Substitutions in a minibinder against bacterial dihydrofolate reductase

The starting design is a 67-residue, three-helix minibinder that rests its first and third helices against bacterial dihydrofolate reductase. Every structure and outcome here is a model's prediction, not a laboratory measurement.

Target: MNPSNGESRVAVVMVAALTRNGVIGVDNRLPWHLPEDLKFFKRITLGKPLVMGRKTFDSIGRPLPGRLNIVVTRDTSFQREGVRVCHDLADALALAERQAIAEGVDEIAVIGGGEIFTQAMPRASRLYLTEIDTTLEGDAYFPPLDDRQWQEIERRPGRAEGTDAQADKSDTQEGRPDYAFVVYERR

Starting binder: MSKEELKKKIKELYESYRREMKELDIEFDPDEEELLEEAFERASKEADDPEEAASAFYSFMAGYIMA

Backbone model:
């Protein structure tokens, strides 16, 4: 949001991929394989401070370059090169905001997992969601969206089929689900 | 599984991944030798069978693509 009087603000945004029933993970892993979504994630987050929980960091498996990596954990012994560690979300968001201001960046990105998204939802003003048209049982969920608080402002379909001639239409390997990139803003 | 079996499995998964990226018309031009070495090193810490090797490989690739 650009201020009308020339003041700058740093928005808290959330970035996630989720199924129709809100699943964002199973057994600390993504239960889908959507390479276009991973490229979208990079494009949206590059240059921005990242705030994530310990399980999300472990799933990614490495600090993401070009972005300040802030991990929120209650584990006081956790340390990792390339990572800033905070022990609650408020401290992580404050650190992320200071870094964003210093670098002239207007968003800080919360990237999971379910507990972190739930805690950050009241602070978030924009959501970059990949909505995957399937239903799964999972153990990590995105918090419910209140339609009275959130307005869809953009929707673009993802690539579900390959462009090469011999794309296999058989379900012997379970076809890639349809998905879309959707942007919500807080009303 | 042996180290040689794991290396072969990782290479097979990578070739399938590369074909998928081409089929989807998604830009993907990695340093293949470096990528395969890193993927193998991660999988060697996590995987005891081919199913775990695939899981480790896709987790590695997710981090690689997002990096």
């Amino acid at each position: 949001m650009n201020p009308s009087n020339g003041e700058s603000r740093v928005a808290v945004v959330m970035v996630a991929a989720l199924t129709r029933n809100g699943v964002i993970g199973v057994d600390n892993r993504l239960p889908w394989h959507l390479p276009e979504d991973l490229k979208f994630f990079k494009r949206i987050t590059l240059g921005k401070p990242l705030v994530m929980g310990r399980k999300t960091f472990d799933s990614i498996g490495r600090p993401l370059p070009g972005r300040l990596n802030i991990v929120v954990t209650r584990d006081t012994s956790f340390q990792r090169e390339g990572v800033r560690v905070c022990h609650d979300l408020a401290d992580a968001l404050a650190l992320a905001e200071r870094q964003a201001i210093a670098e002239g960046v207007d968003e800080i990105a919360v990237i999971g997992g379910g507990e972190i998204f739930t805690q950050a939802m009241p602070r978030a003003s924009r959501l970059y969601l990949t909505e995957i048209d399937t239903t799964l049982e999972g153990d990590a969920y995105f918090p419910p969206l209140d339609d009275r608080q959130w307005q869809e402002i953009e929707r673009r379909p993802g690539r579900a089929e390959g462009t090469d001639a011999q794309a296999d239409k058989s379900d012997t390997q379970e076809g890639r689900p349809d998905y879309a990139f959707v942007v919500y803003e807080r009303r | 599984m042996s180290k040689e079996e794991l290396k072969k499995k990782i290479k097979e998964l990578y070739e399938s991944y590369r074909r998928e990226m081409k089929e989807l018309d998604i830009e993907f031009d990695p340093d293949e030798e470096e990528l395969l070495e890193e993927a193998f090193e991660r999988a060697s810490k996590e995987a005891d069978d081919p199913e775990e090797a695939a899981s480790a490989f896709y987790s590695f690739m997710a981090g690689y693509i997002m990096a």

The binder's first helix and the loop after it cover target H33, P35 and K39. Its third helix runs from target R29 to a hydrophobic patch of L38, F41 and I60. Binder E20 and E46 form salt bridges with target R176 and R29, respectively. Each step makes substitutions in the best binder so far, called the parent.

What happens to binding with E27I and Y58E?

Prediction: It falls sharply. In the parent, loop residue E27 hydrogen-bonds to target K39 through its backbone, and Y58 in the third helix lies against target H33. The variant has no reliable pose. Trading an aromatic ring for a charge may be costly, but neither substitution is tested alone.

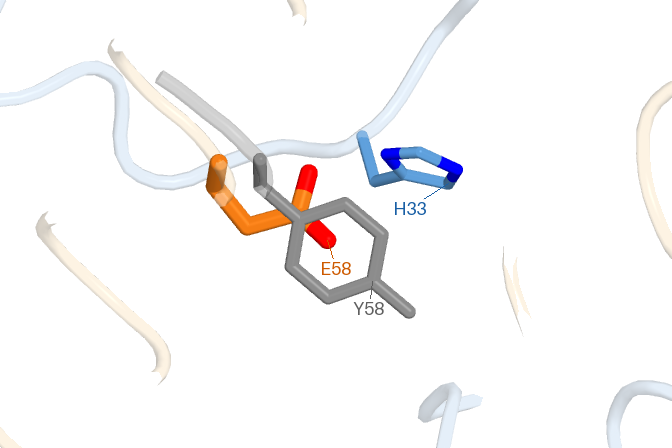
Y58E near target H33, with the old side chain gray, the new one orange and target residues blue. These views use one predicted model apiece and draw its polar contacts as dashes; the text counts only contacts that most of the models share.

Does the variant with Y17I and M21F bind less or more avidly than the parent?

Prediction: Far less avidly. These first-helix positions originally touch target H33 and P35, respectively. Both substitutions change the shape of that face, and the model cannot place the variant with confidence, so the cause stays open.

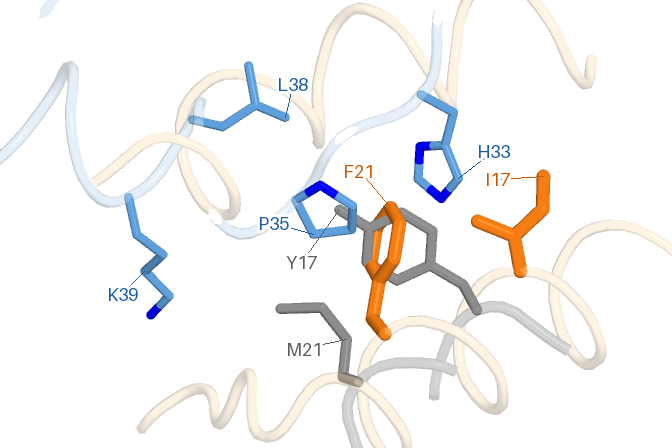
Y17I and M21F laid onto the parent's pose, near target H33, P35, L38 and K39.

Is G63P likely to strengthen binding?

Prediction: Yes, likely. G63 in the third helix only grazes target I60, R62 and L64, whereas proline packs against I60. Proline often disrupts helices, but near this helix's end its ring seems to fill a gap. Binder L24 and D25 lose backbone hydrogen bonds to target R159, while L24 gains contact with target E36. This variant becomes the parent.

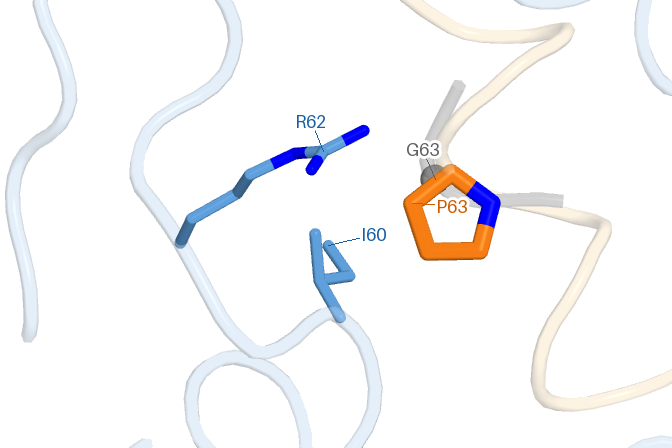
G63P beside target I60 and R62.

Do E20A and L24A weaken or strengthen the binder's grip?

Prediction: They weaken it greatly. Alanine at position 20 still touches target P35 but loses the hydrogen bond to H33 and the salt bridge to R176. Position 24 trades target P35 and E36 for K39. The pose shifts, and binder E46 loses target R29. Together, the short side chains probably leave the first helix poorly anchored.

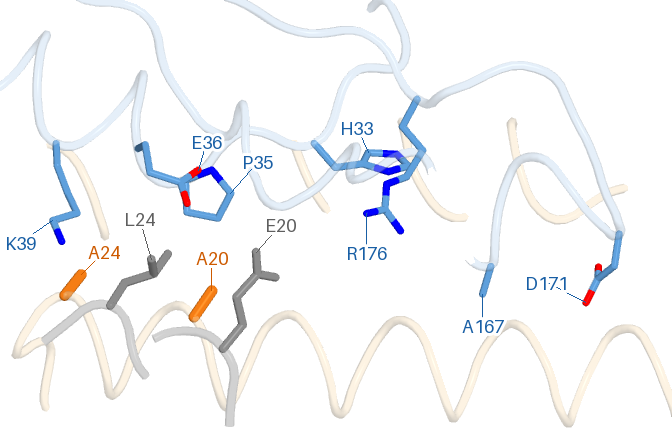
E20A and L24A with target residues including H33, P35, K39 and R176.

Suppose A62E and A67T go in. How does binding change?

Prediction: It drops steeply. Binder A62 sits against target L38, while the terminal A67 touches target P65 and hydrogen-bonds through its backbone to target R67. No dependable pose emerges. A carboxylate pressed against leucine is a plausible cause, though threonine may contribute.

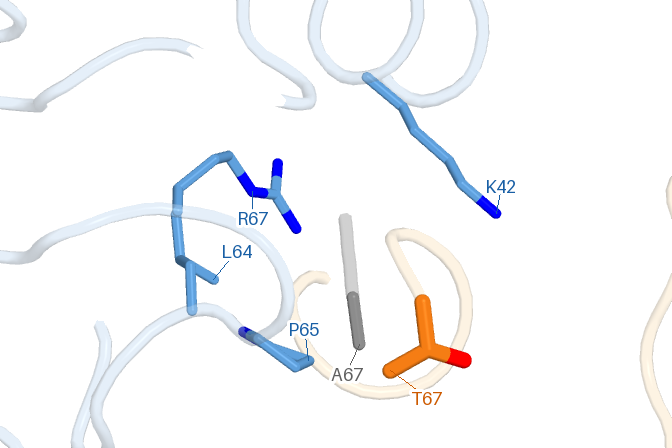
A67T near target K42, L64, P65 and R67.

With S59N and M66I, is binding less or more avid?

Prediction: More avid. In the third helix, N59 keeps serine's contact with target R29 and its hydrogen bond to the backbone of target L30, and adds packing against L30. Binder I66 retains target L38 and F41 while exchanging I60 for L64. Either may improve the fit, and both pass into the new parent.

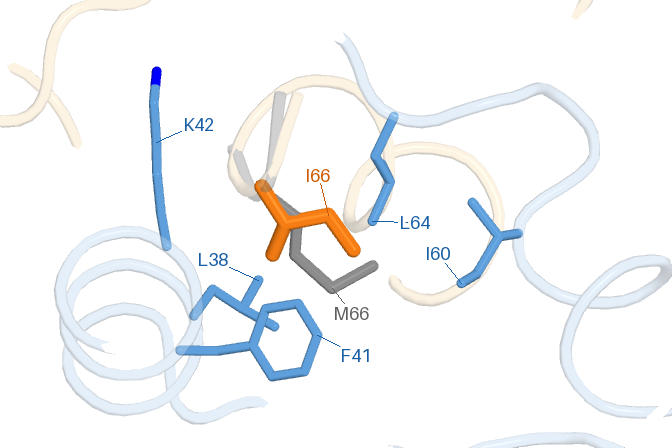
M66I among target L38, F41, K42, I60 and L64.

Should I65V strengthen binding?

Prediction: No, it is probably neutral. Both side chains pack against target L38 from the third helix, so isoleucine's extra carbon appears dispensable. The parent keeps I65.

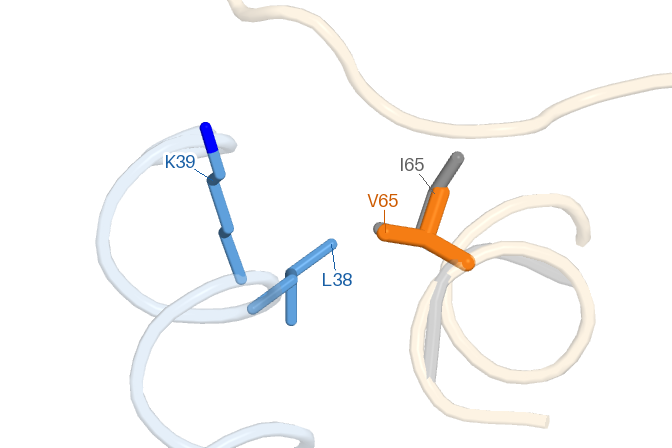
I65V beside target L38 and K39.

Do N59K and I66M loosen or tighten the grip?

Prediction: They loosen it considerably. Binder K59 leaves target R29 and L30, giving up the hydrogen bond, and touches target S59 instead. M66 keeps isoleucine's contacts and adds target I60, while binder A67 loses a backbone hydrogen bond to target K42. Methionine served in earlier parents, so lysine, long and positive near an arginine, is the likelier but unproven cause.

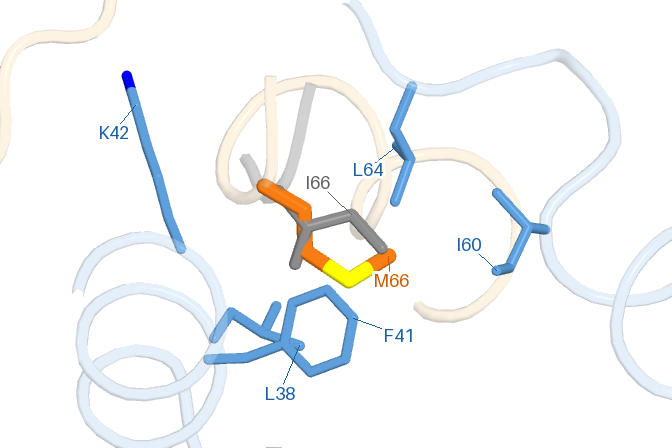
I66M among target L38, F41, K42, I60 and L64.

What do Y58N and A67E do to binding?

Prediction: They reduce it drastically. Asparagine removes the ring that meets target H33. Glutamate adds bulk and charge where binder A67 fits against target P65 and makes backbone hydrogen bonds to target K42 and R67. Without a trustworthy pose, the two effects cannot be separated.

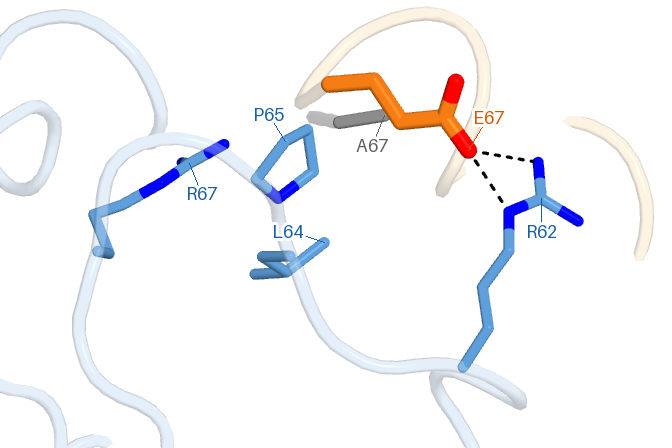
A67E near target R62, L64, P65 and R67.

Does a binder carrying E20Q and Y58K hold on less or more avidly?

Prediction: Much less avidly. Glutamine lacks the charge that pairs E20 with target R176, and lysine replaces the ring beside target H33. The model again finds no convincing pose. Every replacement of Y58 so far ends this way, which suggests the ring matters, although each comes with a second substitution.

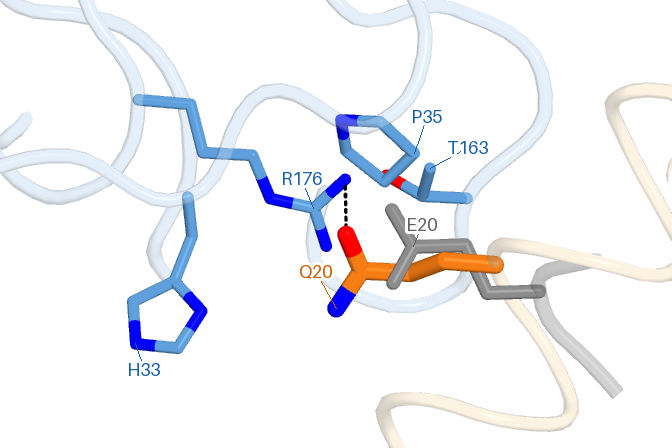
E20Q near target H33, P35, T163 and R176.

Are M21F and I65V together likely to strengthen binding?

Prediction: Yes, they probably are. F21 keeps methionine's contact with target P35, and V65 stays on target L38. The pose shifts: binder Y17 moves from target H33 to P35, E20 loses its hydrogen bond to H33, L24 reaches target R159, and Y58 reaches target L30. Since I65V alone is neutral, phenylalanine probably supplies the gain, as aromatic rings pack well on proline. That also casts suspicion on Y17I in the earlier pairing with M21F. Both substitutions enter the parent.

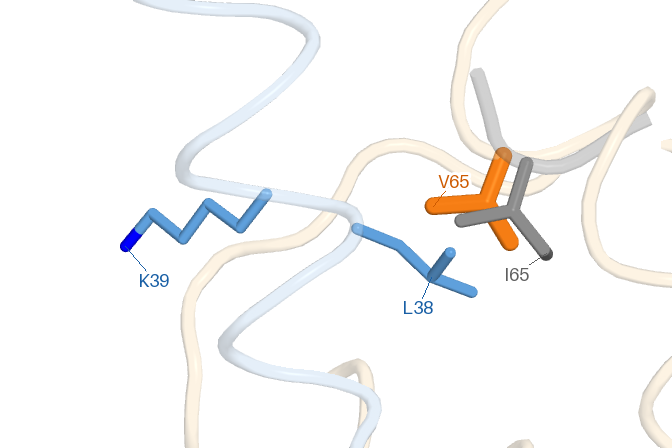
I65V with target L38 and K39.

Is the grip weaker or stronger with E15K and S16K?

Prediction: Far weaker. Neither first-helix position touches the target consistently, before or after. Binder E46 loses its salt bridge to target R29, and binder A67 its hydrogen bond to target K42. Added positive charge may be unwelcome near a site rich in arginine and lysine, but local contacts do not explain the loss.

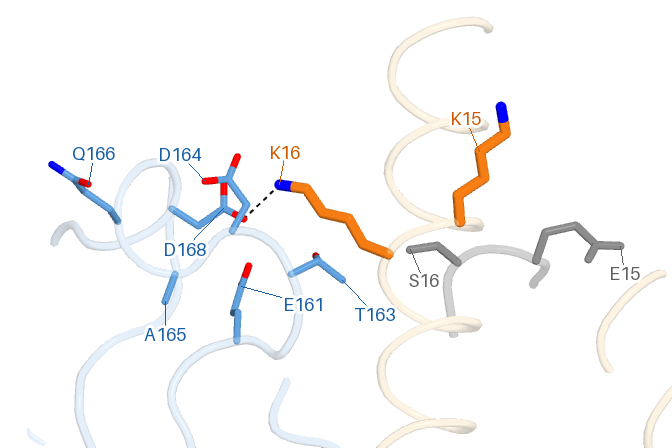
E15K and S16K near target E161, D164 and D168.

If Y17D and E23A are introduced, what happens to binding?

Prediction: It decreases greatly. Position 17 gives up target P35 and instead touches and hydrogen-bonds to target H33. Position 23, also in the first helix, only brushes target R159 in either form. Binder I26 loses target P35 and K39, and the E46 salt bridge disappears. The new polar contact seems a poor exchange for the lost packing.

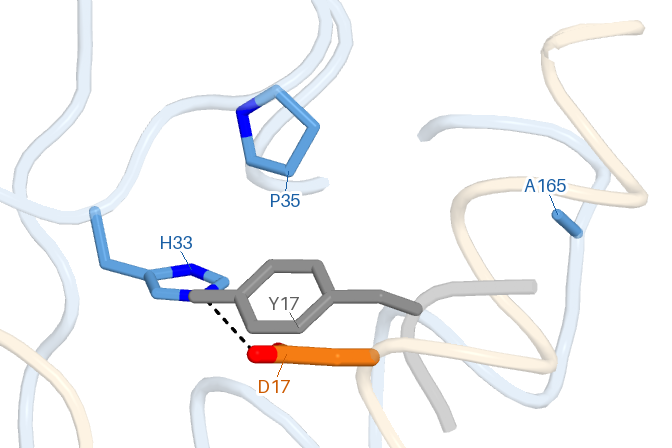
Y17D near target H33, P35 and A165.

Does Y17D alone make binding less or more avid?

Prediction: Far less avid. Aspartate still touches target P35 and forms a salt bridge with target R176, but the pose shifts and binder E20 loses both of those partners. The salt bridge has merely changed hands. Tyrosine's broad ring probably supports the packing in a way that neither aspartate nor isoleucine reproduces.

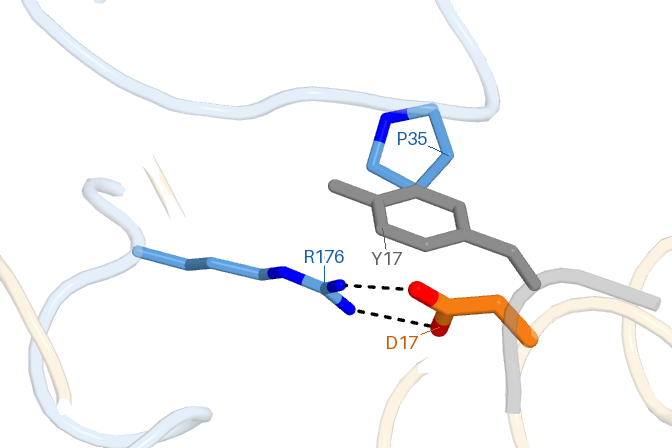
Y17D near target P35 and R176, with the parent laid onto the variant's pose.

Is A56L likely to improve binding?

Prediction: No, it probably weakens it greatly. Either side chain at this third-helix position makes only glancing contact with target R29. Yet binder E46 loses R29, I26 loses target P35, and A67 loses target K42. Leucine's bulk may disturb the binder's seating indirectly, though its own contacts do not show how.

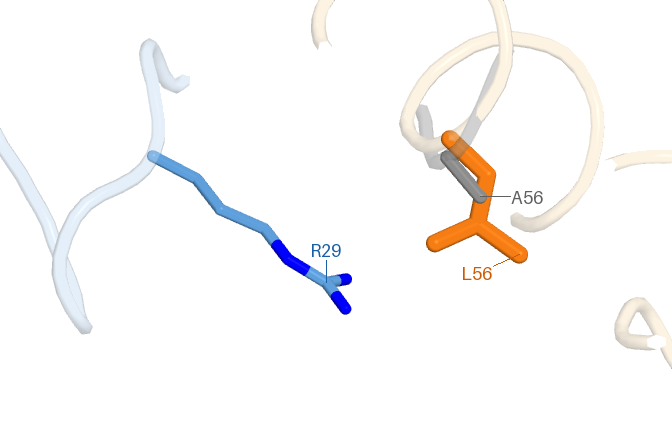
A56L beside target R29.

Do E23A and A56L together weaken or strengthen the grip?

Prediction: They weaken it severely. The two positions still only skim target R159 and R29, respectively. Binder Y17, A54 and S55 gain contacts with target H33, but the E46 salt bridge and the A67 hydrogen bond to target K42 are lost again. A56L alone does similar damage, so the effect of E23A remains unknown.

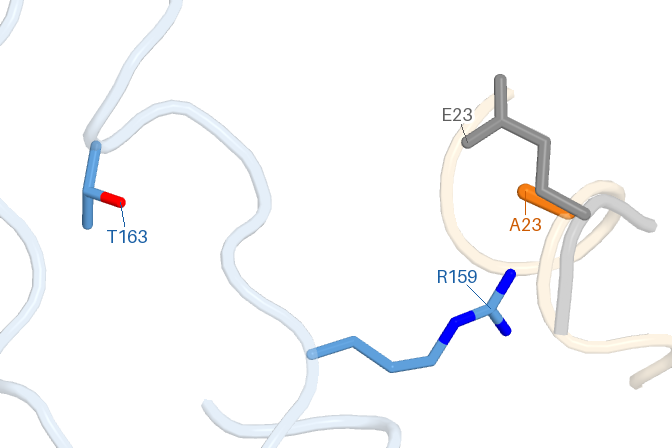
E23A near target R159 and T163.

The best design carries M21F, S59N, G63P, I65V and M66I. It has a confidently modelled interface and is predicted to bind far better than the start.

Final binder: MSKEELKKKIKELYESYRREFKELDIEFDPDEEELLEEAFERASKEADDPEEAASAFYNFMAPYVIA

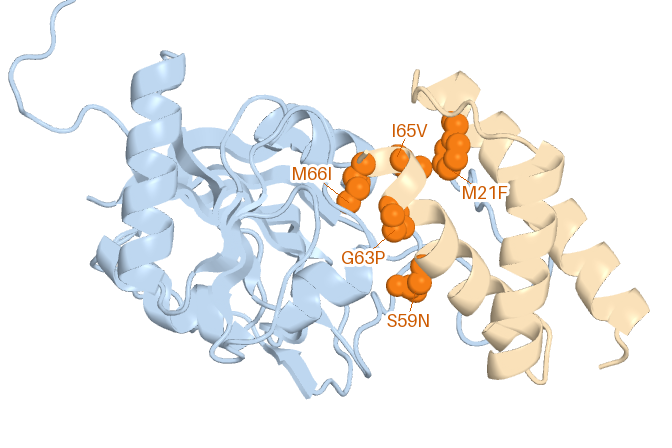
The final complex, with the target pale blue, the binder pale orange and side chains that differ from the start as orange spheres.

The predictions favor a binder that surrounds target P35 with aromatic rings at positions 17 and 21 and aliphatic side chains at 24 and 26. They favor keeping Y58, which in the final model lies along target L30, W32, H33, L34 and L38 and hydrogen-bonds to the L34 backbone. The target's L38, F41, I60 and L64 suit nonpolar partners: alanine at 62, proline at 63, valine or isoleucine at 65, and isoleucine at 66.

Around this packing, the favored polar anchors are binder E20 to target R176, E46 to target R29, N59 to the target L30 backbone, and the A67 backbone to target K42 and R67. The clearest things to avoid are aspartate at 17 and leucine at 56. Paired substitutions also argue, less directly, against shrinking 20 and 24, replacing Y58, putting charge at 62, enlarging 67, and adding lysine at 15, 16 or 59.